The target is rat protein S100-A1: MGSELETAMETLINVFHAHSGKEGDKYKLSKKELKDLLQTELSSFLDVQKDADAVDKIMKELDENGDGEVDFQEFVVLVAALTVACNNFFWENS

The starting nanobody, numbered sequentially along its chain: QVQLQESGGGLVQPGGSLRLSCAASGSSSILYVMGWYRQAPGKQREPVAISMSSESTKYAEPVKGRFTISRDNAQNKVYLQMNSLKPEDTAVYYCWLMEILSGDESWGQGTQVTVSS

Computed backbone of the complex, before any changes:
Amino acid sequence: MGSELETAMETLINVFHAHSGKEGDKYKLSKKELKDLLQTELSSFLDVQKDADAVDKIMKELDENGDGEVDFQEFVVLVAALTVACNNFFWENS
Amino acid sequence: QVQLQESGGGLVQPGGSLRLSCAASGSSSILYVMGWYRQAPGKQREPVAISMSSESTKYAEPVKGRFTISRDNAQNKVYLQMNSLKPEDTAVYYCWLMEILSGDESWGQGTQVTVSS
Repeated sequence: MGSELETAMETLINVFHAHSGKEGDKYKLSKKELKDLLQTELSSFLDVQKDADAVDKIMKELDENGDGEVDFQEFVVLVAALTVACNNFFWENS
Repeated sequence: QVQLQESGGGLVQPGGSLRLSCAASGSSSILYVMGWYRQAPGKQREPVAISMSSESTKYAEPVKGRFTISRDNAQNKVYLQMNSLKPEDTAVYYCWLMEILSGDESWGQGTQVTVSS
């Protein structure tokens, strides 16, 4: 049985590949796959559905190599930034 | 650089209500957290209410059940509805924004709220 942190890391990896594996390059997120991931897995932290160009902007901020897709490393950067943001505001286990 | 403009402060009797508003402009990112802090005379600035999204909010314990934060993402505004106000709520209230990816923070100039009979 792995530690809680190791389990969290495995879950993160599994979530990414569950969405990236649906179409096209199975190791990268297309714009559609990124939108679906954000809406289903991070919906409480992001209001993606309320801004029509939100996914385009997020994609541009994450897509370091400019290929129109998000790889795992770029996805991890987003998750890390969101975690830091949450840590600053979730000062209790409320 | 993000600019924050607060409004809605004033003088109100105990038990009264006020609604604070803050408009953000100049942000190129749509990934941001917004919220309200306050600073009472002689005290440290403290968080009041923070909104990660329309569905994810946090409140400081002294204001739970009395204050409600809400967002208008289309207009880049955040609101603080303050009900059942008490003299201890008297403070300068500051709008706050943090861009998530950069960590850059922006502060408004503050709006005075005074609760006194």

All structures and binding outcomes here come from computed models of the complex, not from measurements.

With I30P in CDR1 and M52L in CDR2, the predicted grip on the target neither tightens nor loosens. P30 still rests against the target's K57 and I58 but loses A54, while L52 keeps the target's F45 and gives up A85 and C86. Both side chains remain nonpolar, which may be why the lost contacts are tolerated. The starting design stays as the parent sequence.

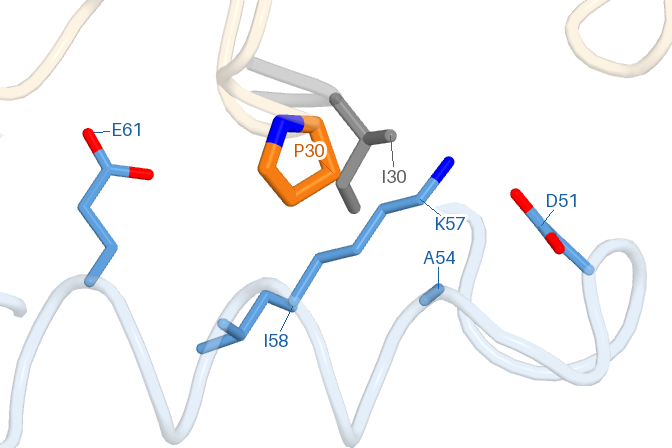
I30P beside target A54, K57 and I58, with the old side chain gray, the new one orange and target residues blue. These views use one predicted model apiece and draw its polar contacts as dashes; only those that persist from model to model count as bonds in the text.

The next mutant combines S53E in CDR2 with L101K in CDR3, and its modeled binding is impaired. S53 hydrogen-bonded to the backbone of target S44 and lay against F45 and L46, while L101 touched target E61 and L78. The binder now shifts, with E53 forming a salt bridge to target K57 and K101 another to E64. These charge pairs apparently cannot make up for the original fit.

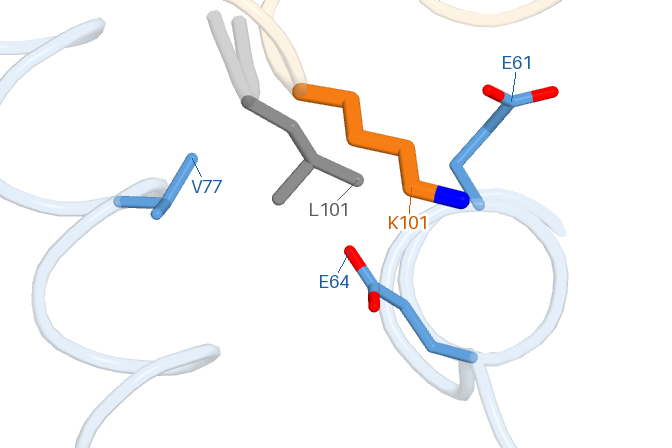
L101K near target E61 and E64, with the old binder laid onto the new pose.

S53L with I100F is a predicted regression from the parent sequence. No reliable pose emerges, so the cause is uncertain. Leucine lacks the hydroxyl of S53, and phenylalanine may be too bulky where CDR3's I100 met the target's helical A81, L82 and A85.

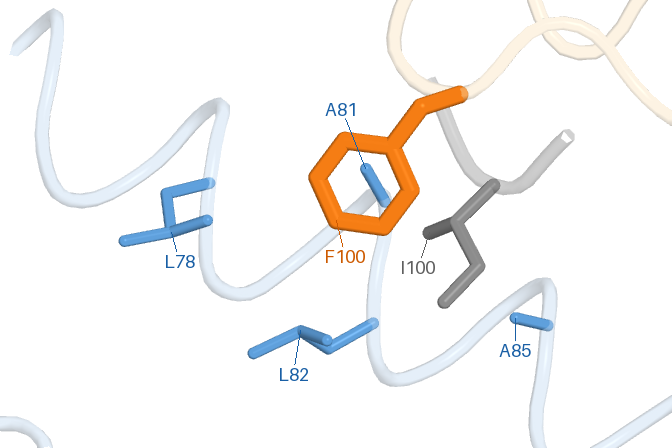
I100F with target L78, A81, L82 and A85.

The mutant carrying S56T and L101P is predicted to bind less avidly than the parent sequence. In CDR2, S56 only grazed the target, whereas T56 hydrogen-bonds to the S44 backbone and contacts F45 and F89. P101 keeps target E61 and L78 and adds L62. However, the binder's S29 loses its hydrogen bond to E61 and I100 leaves A85, perhaps because proline constrains CDR3.

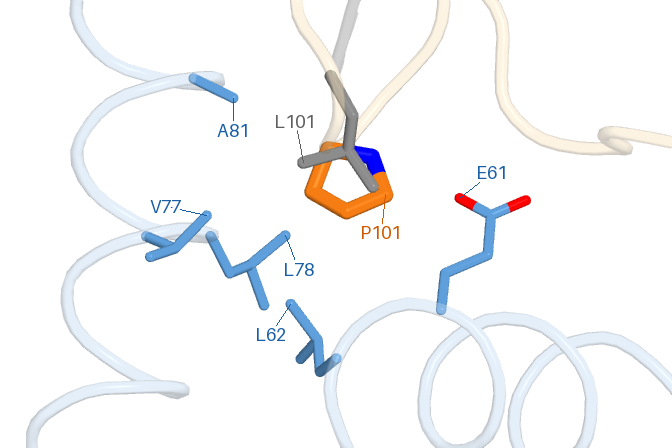
L101P among target E61, L62 and L78.

Pairing S29A with S56T gives a mutant whose predicted binding is no different from that of the parent sequence. T56 makes the same new contacts, while A29 cannot hydrogen-bond to target E61 and the binder's I30 slips off I58. Gains and losses may cancel, which hints that proline was the costlier replacement in the previous mutant.

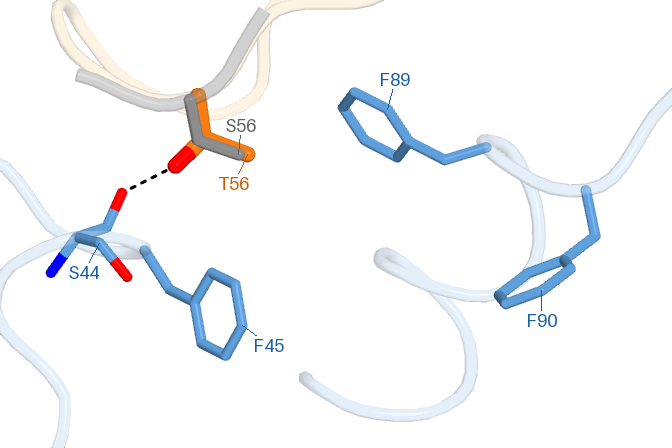
S56T next to target S44, F45 and F89.

With S53L and S54D, the predicted grip loosens sharply, and the complex cannot be modeled with confidence. The binder's S54 had hydrogen-bonded to target D47 and K50. Aspartate there would put a negative charge beside D47, a plausible source of repulsion on top of losing the S53 hydroxyl.

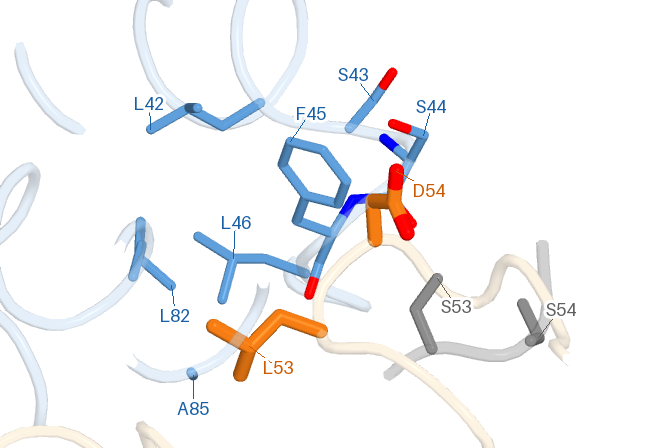
S54D and S53L near target S44, F45 and L46, with the mutant laid onto the earlier design's pose.

Modeled together, S29L and L101P appear to impair binding. Both original residues touched target E61, S29 through a hydrogen bond that leucine cannot make. Disturbing both may unsettle the binder along this helix, though there is no dependable pose to check.

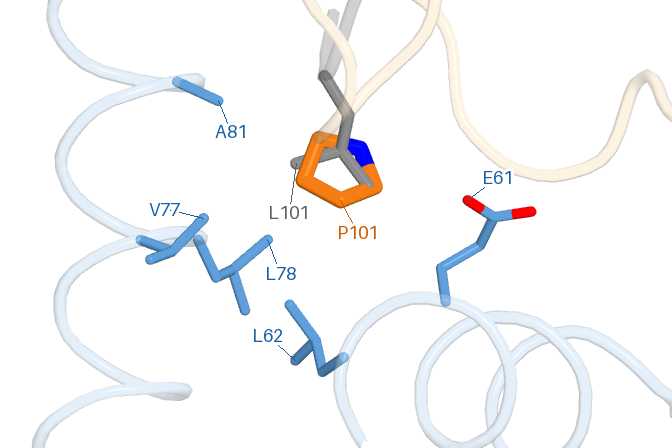
L101P alongside target E61, L62 and L78.

T57I with K58G, both in CDR2, is a predicted improvement and becomes the parent sequence. T57 had no lasting contact, and the binder's K58 lay against target W91 and hydrogen-bonded to S94. The new I57 and G58 only brush target F90. Elsewhere, the binder's P47 and I50 let go of W91, and M52 trades A85 for F90. Removing the long lysine may let CDR2 settle differently against these aromatic residues, but neither replacement is tested alone.

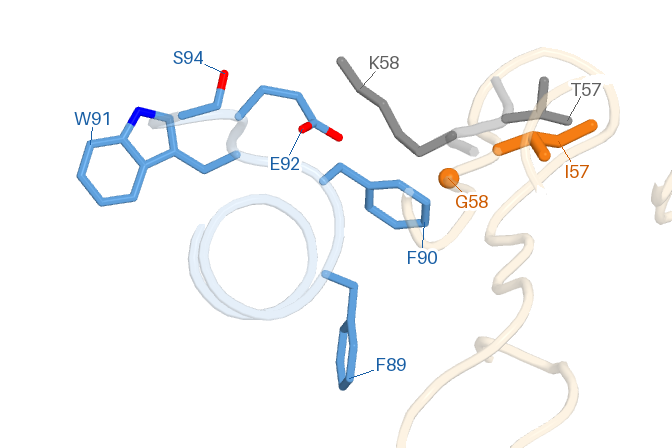
K58G and T57I near target F90, W91 and S94.

The I30V and S51I mutant is expected to bind far less avidly than this new parent sequence. V30 loses target A54, though its backbone gains a hydrogen bond to E61. S51 had skimmed target F90, and I51 finds no stable partner. The branched side chain may distort CDR2, since M52 leaves F90 and S53 loses both its S44 hydrogen bond and its F45 contact.

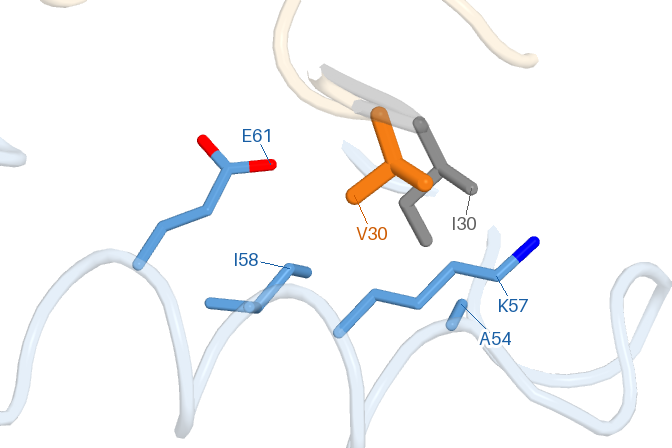
I30V with target A54, K57, I58 and E61.

S53D with I57M makes a much weaker predicted binder. The pose shifts, and D53 keeps target F45 but hydrogen-bonds to the backbone of L46 instead of S44. M57 grazes target F89 rather than F90. The binder's S54 also loses its hydrogen bonds to D47, suggesting that a changed neighbor can pull it out of register with the target's loop.

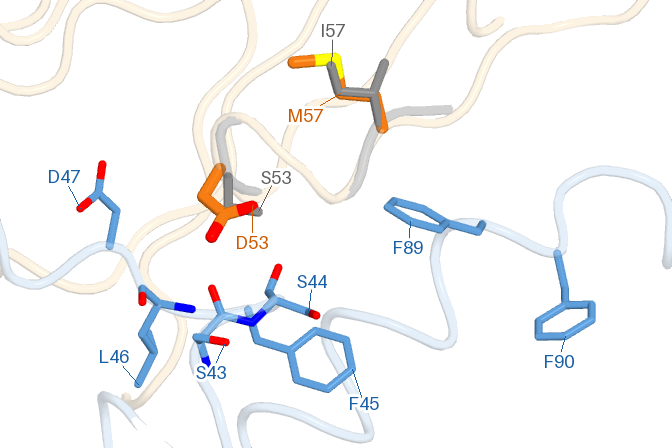
S53D and I57M with target S44, F45, L46, D47, F89 and F90.

With S53N and S56T, the computed grip loosens. N53 preserves the hydrogen bond to target S44 and the F45 contact, but loses L46. In this parent sequence S56 already bonds to the S44 backbone, so threonine adds only packing against F45 and F89. Meanwhile, S54 loses a hydrogen bond to target D47 and M52 leaves F90. Even a polar substitute at 53 may fit less neatly than serine.

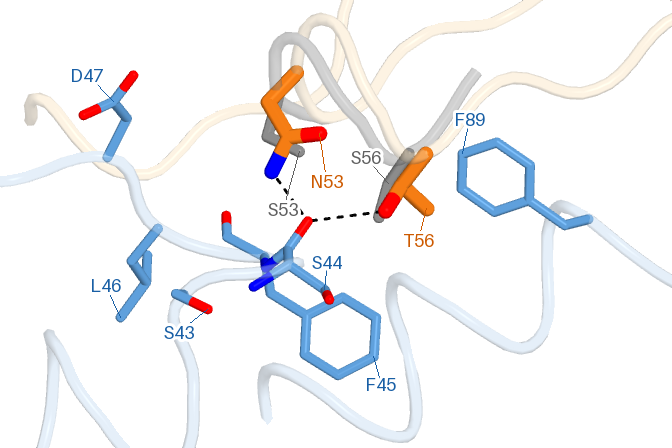
S53N and S56T beside target S44, F45, D47 and F89.

Modeling S53V with I57V suggests severely impaired binding. V53 has no hydroxyl for target S44 and scarcely reaches F45, and V57 loses the faint touch on F90. The binder moves, with S54 abandoning target D47 for the S44 backbone, again pointing to an easily disturbed fit along this loop.

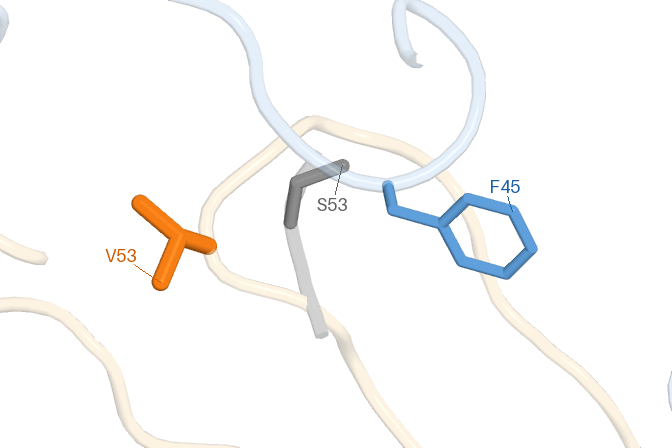
S53V near target F45, with the old binder laid onto the new pose.

I57L with L101A is a large predicted regression and yields no trustworthy pose. Alanine removes most of the side chain that lay against target E61, while leucine changes the branching of a residue that only skirted F90. Those contacts alone do not explain so large a drop.

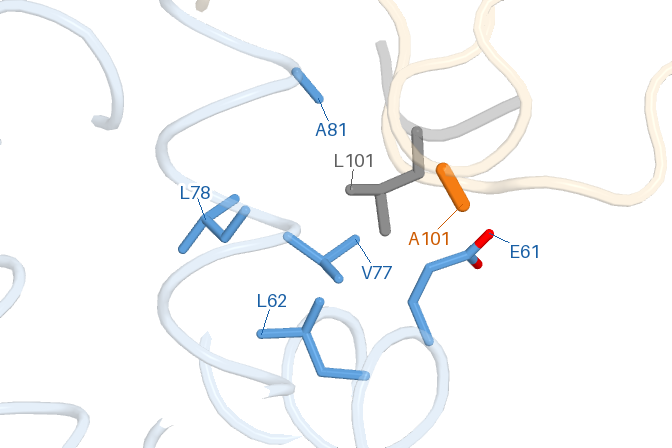
L101A with target E61, L62 and L78.

The S29I and L101Y mutant is expected to bind less avidly than the parent sequence. Y101 reaches beyond target E61 to V77, L78 and A81, but I29 gives up the hydrogen bond to E61, and the binder's L31 loses L46. Wider contact from the aromatic ring is not enough to carry this pair.

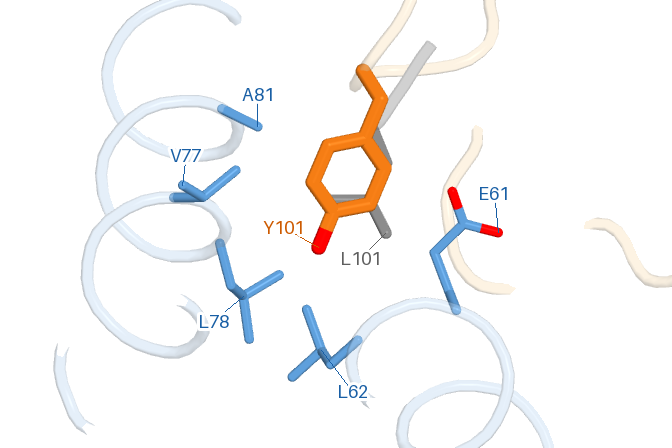
L101Y among target E61, V77, L78 and A81.

L31Q with S53G is a far weaker binder in the prediction, with no settled pose. In CDR1, L31 sat among the target's L46, I58 and L78, a hydrophobic patch likely to suit polar glutamine poorly. Glycine also strips position 53 of the side chain that met the target's loop.

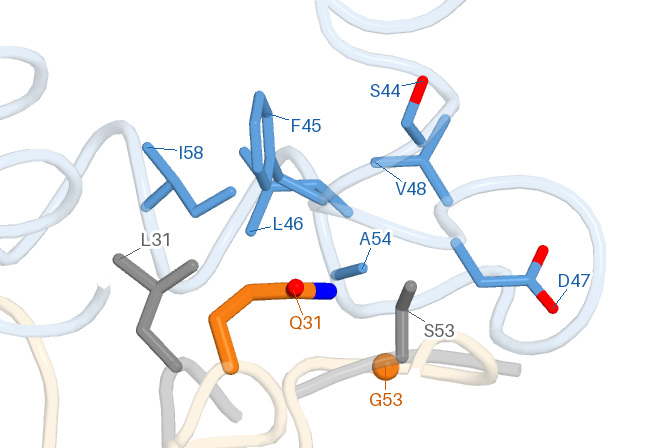
L31Q and S53G with target S44, F45, L46 and I58.

With I30V and S53I, the modeled grip loosens greatly, and the binder's placement is uncertain. Valine shortens the side chain that lay along target A54, K57 and I58. Isoleucine puts nonpolar bulk where a small serine bonded to the S44 backbone, probably a poor match.

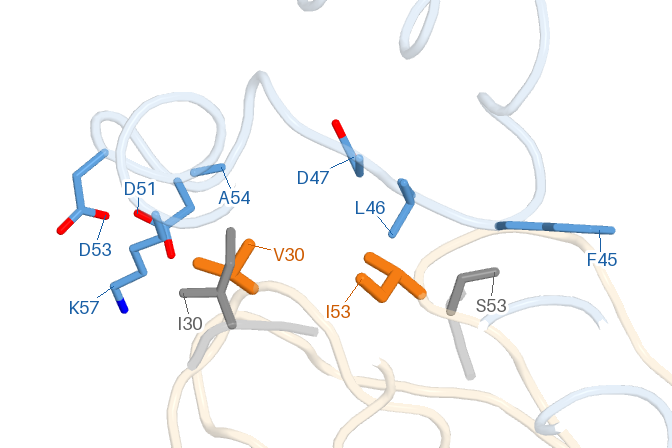
I30V and S53I near target F45, L46, A54 and K57.

Modeled as a pair, S29R and L101E appear to damage binding heavily. Both positions faced target E61. Arginine could in principle pair with it, but glutamate at 101 would bring like charges together. Without a credible pose, that repulsion remains an inference.

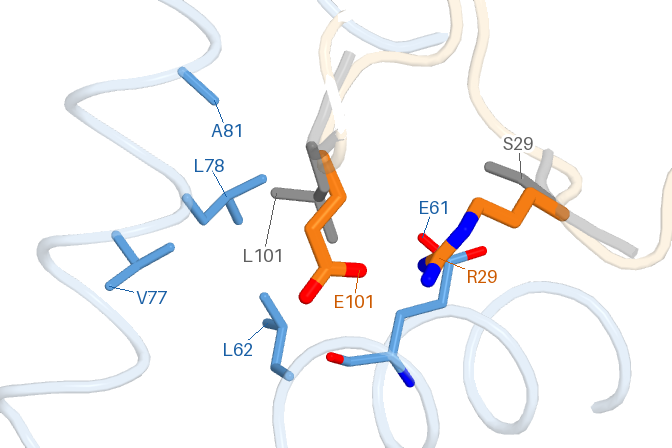
L101E and S29R near target E61 and L78, with the mutant laid onto the earlier design's pose.

M52L with S56R is a predicted improvement and is carried forward. Position 52 moves from target F45 and F90 to L82, another hydrophobic partner. Where S56 bonded to the S44 backbone, R56 both hydrogen-bonds to S44 and lies against S44 and F45, using its polar tip and long stem. This comes despite the framework's N73 losing its bond to target D47. M52L was earlier part of a neutral pair, which hints at a role for arginine, but the background has since changed.

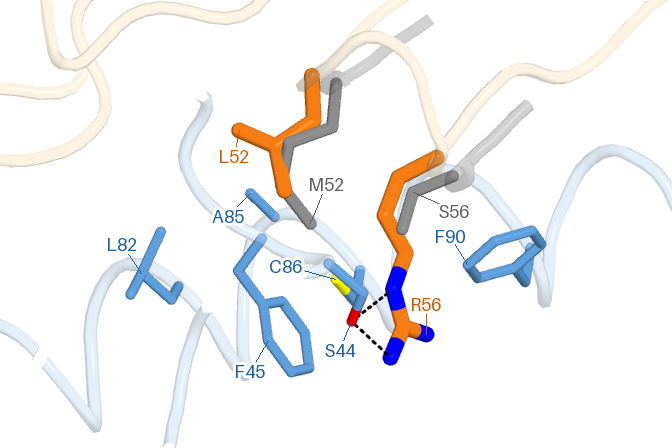
M52L and S56R with target S44, F45, L82 and F90.

The G58S and E99P mutant is predicted to bind more avidly still, and both replacements are kept. G58 hardly reached target F89, whereas S58 hydrogen-bonds to its backbone and rests against F90. Position 99 in CDR3 has no consistent target contact before or after, so any help from proline is presumably indirect, perhaps through stiffening the loop or removing a charge.

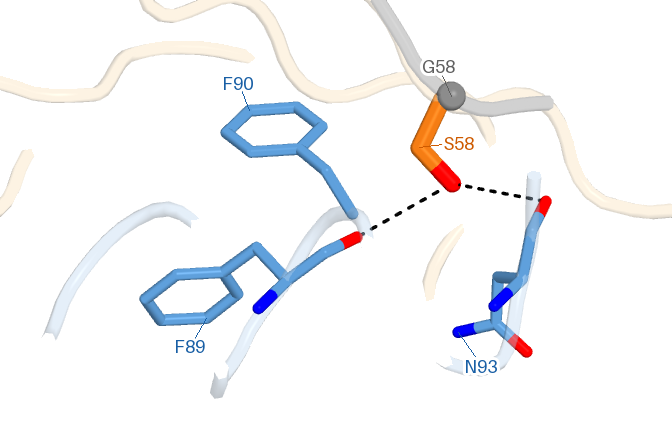
G58S beside target F89 and F90.

This mutant is the best design overall, with a confidently modeled interface and far better predicted binding than the start. It differs by M52L, S56R, T57I, K58S and E99P.

Its sequence is: QVQLQESGGGLVQPGGSLRLSCAASGSSSILYVMGWYRQAPGKQREPVAISLSSERISYAEPVKGRFTISRDNAQNKVYLQMNSLKPEDTAVYYCWLMPILSGDESWGQGTQVTVSS

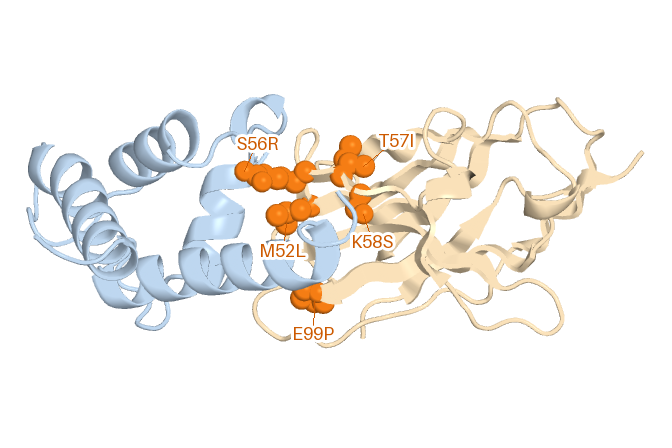
The whole final complex, with the target pale blue, the binder pale orange and side chains that differ from the start as orange spheres.

The predictions favor a binder that hydrogen-bonds to the target's loop from S44 to D47 while covering the nonpolar faces of its helices. At the loop, they favor small serines at binder positions 53 and 54, with arginine at 56 against S44 and F45. On the helices, binder I30 and L31 cover I58, L52 and I100 meet L82, and L101 lies against E61. S29 hydrogen-bonds to E61 too, though alanine is tolerated there alongside S56T. Target F89 and F90 are best served by hydrophobic binder residues, including V33, I50, L52, W96 and M98, with a small serine at 58 bonding to the F89 backbone.

The models disfavor every mutant that replaces binder S53 or L101, as well as those that put an acidic side chain near target D47 or E61, or glutamine at binder position 31. Because the replacements came in pairs, these are patterns rather than verdicts on single residues. They suggest preserving the fit at the target's loop, and not counting on new salt bridges or extra bulk to compensate for losing it.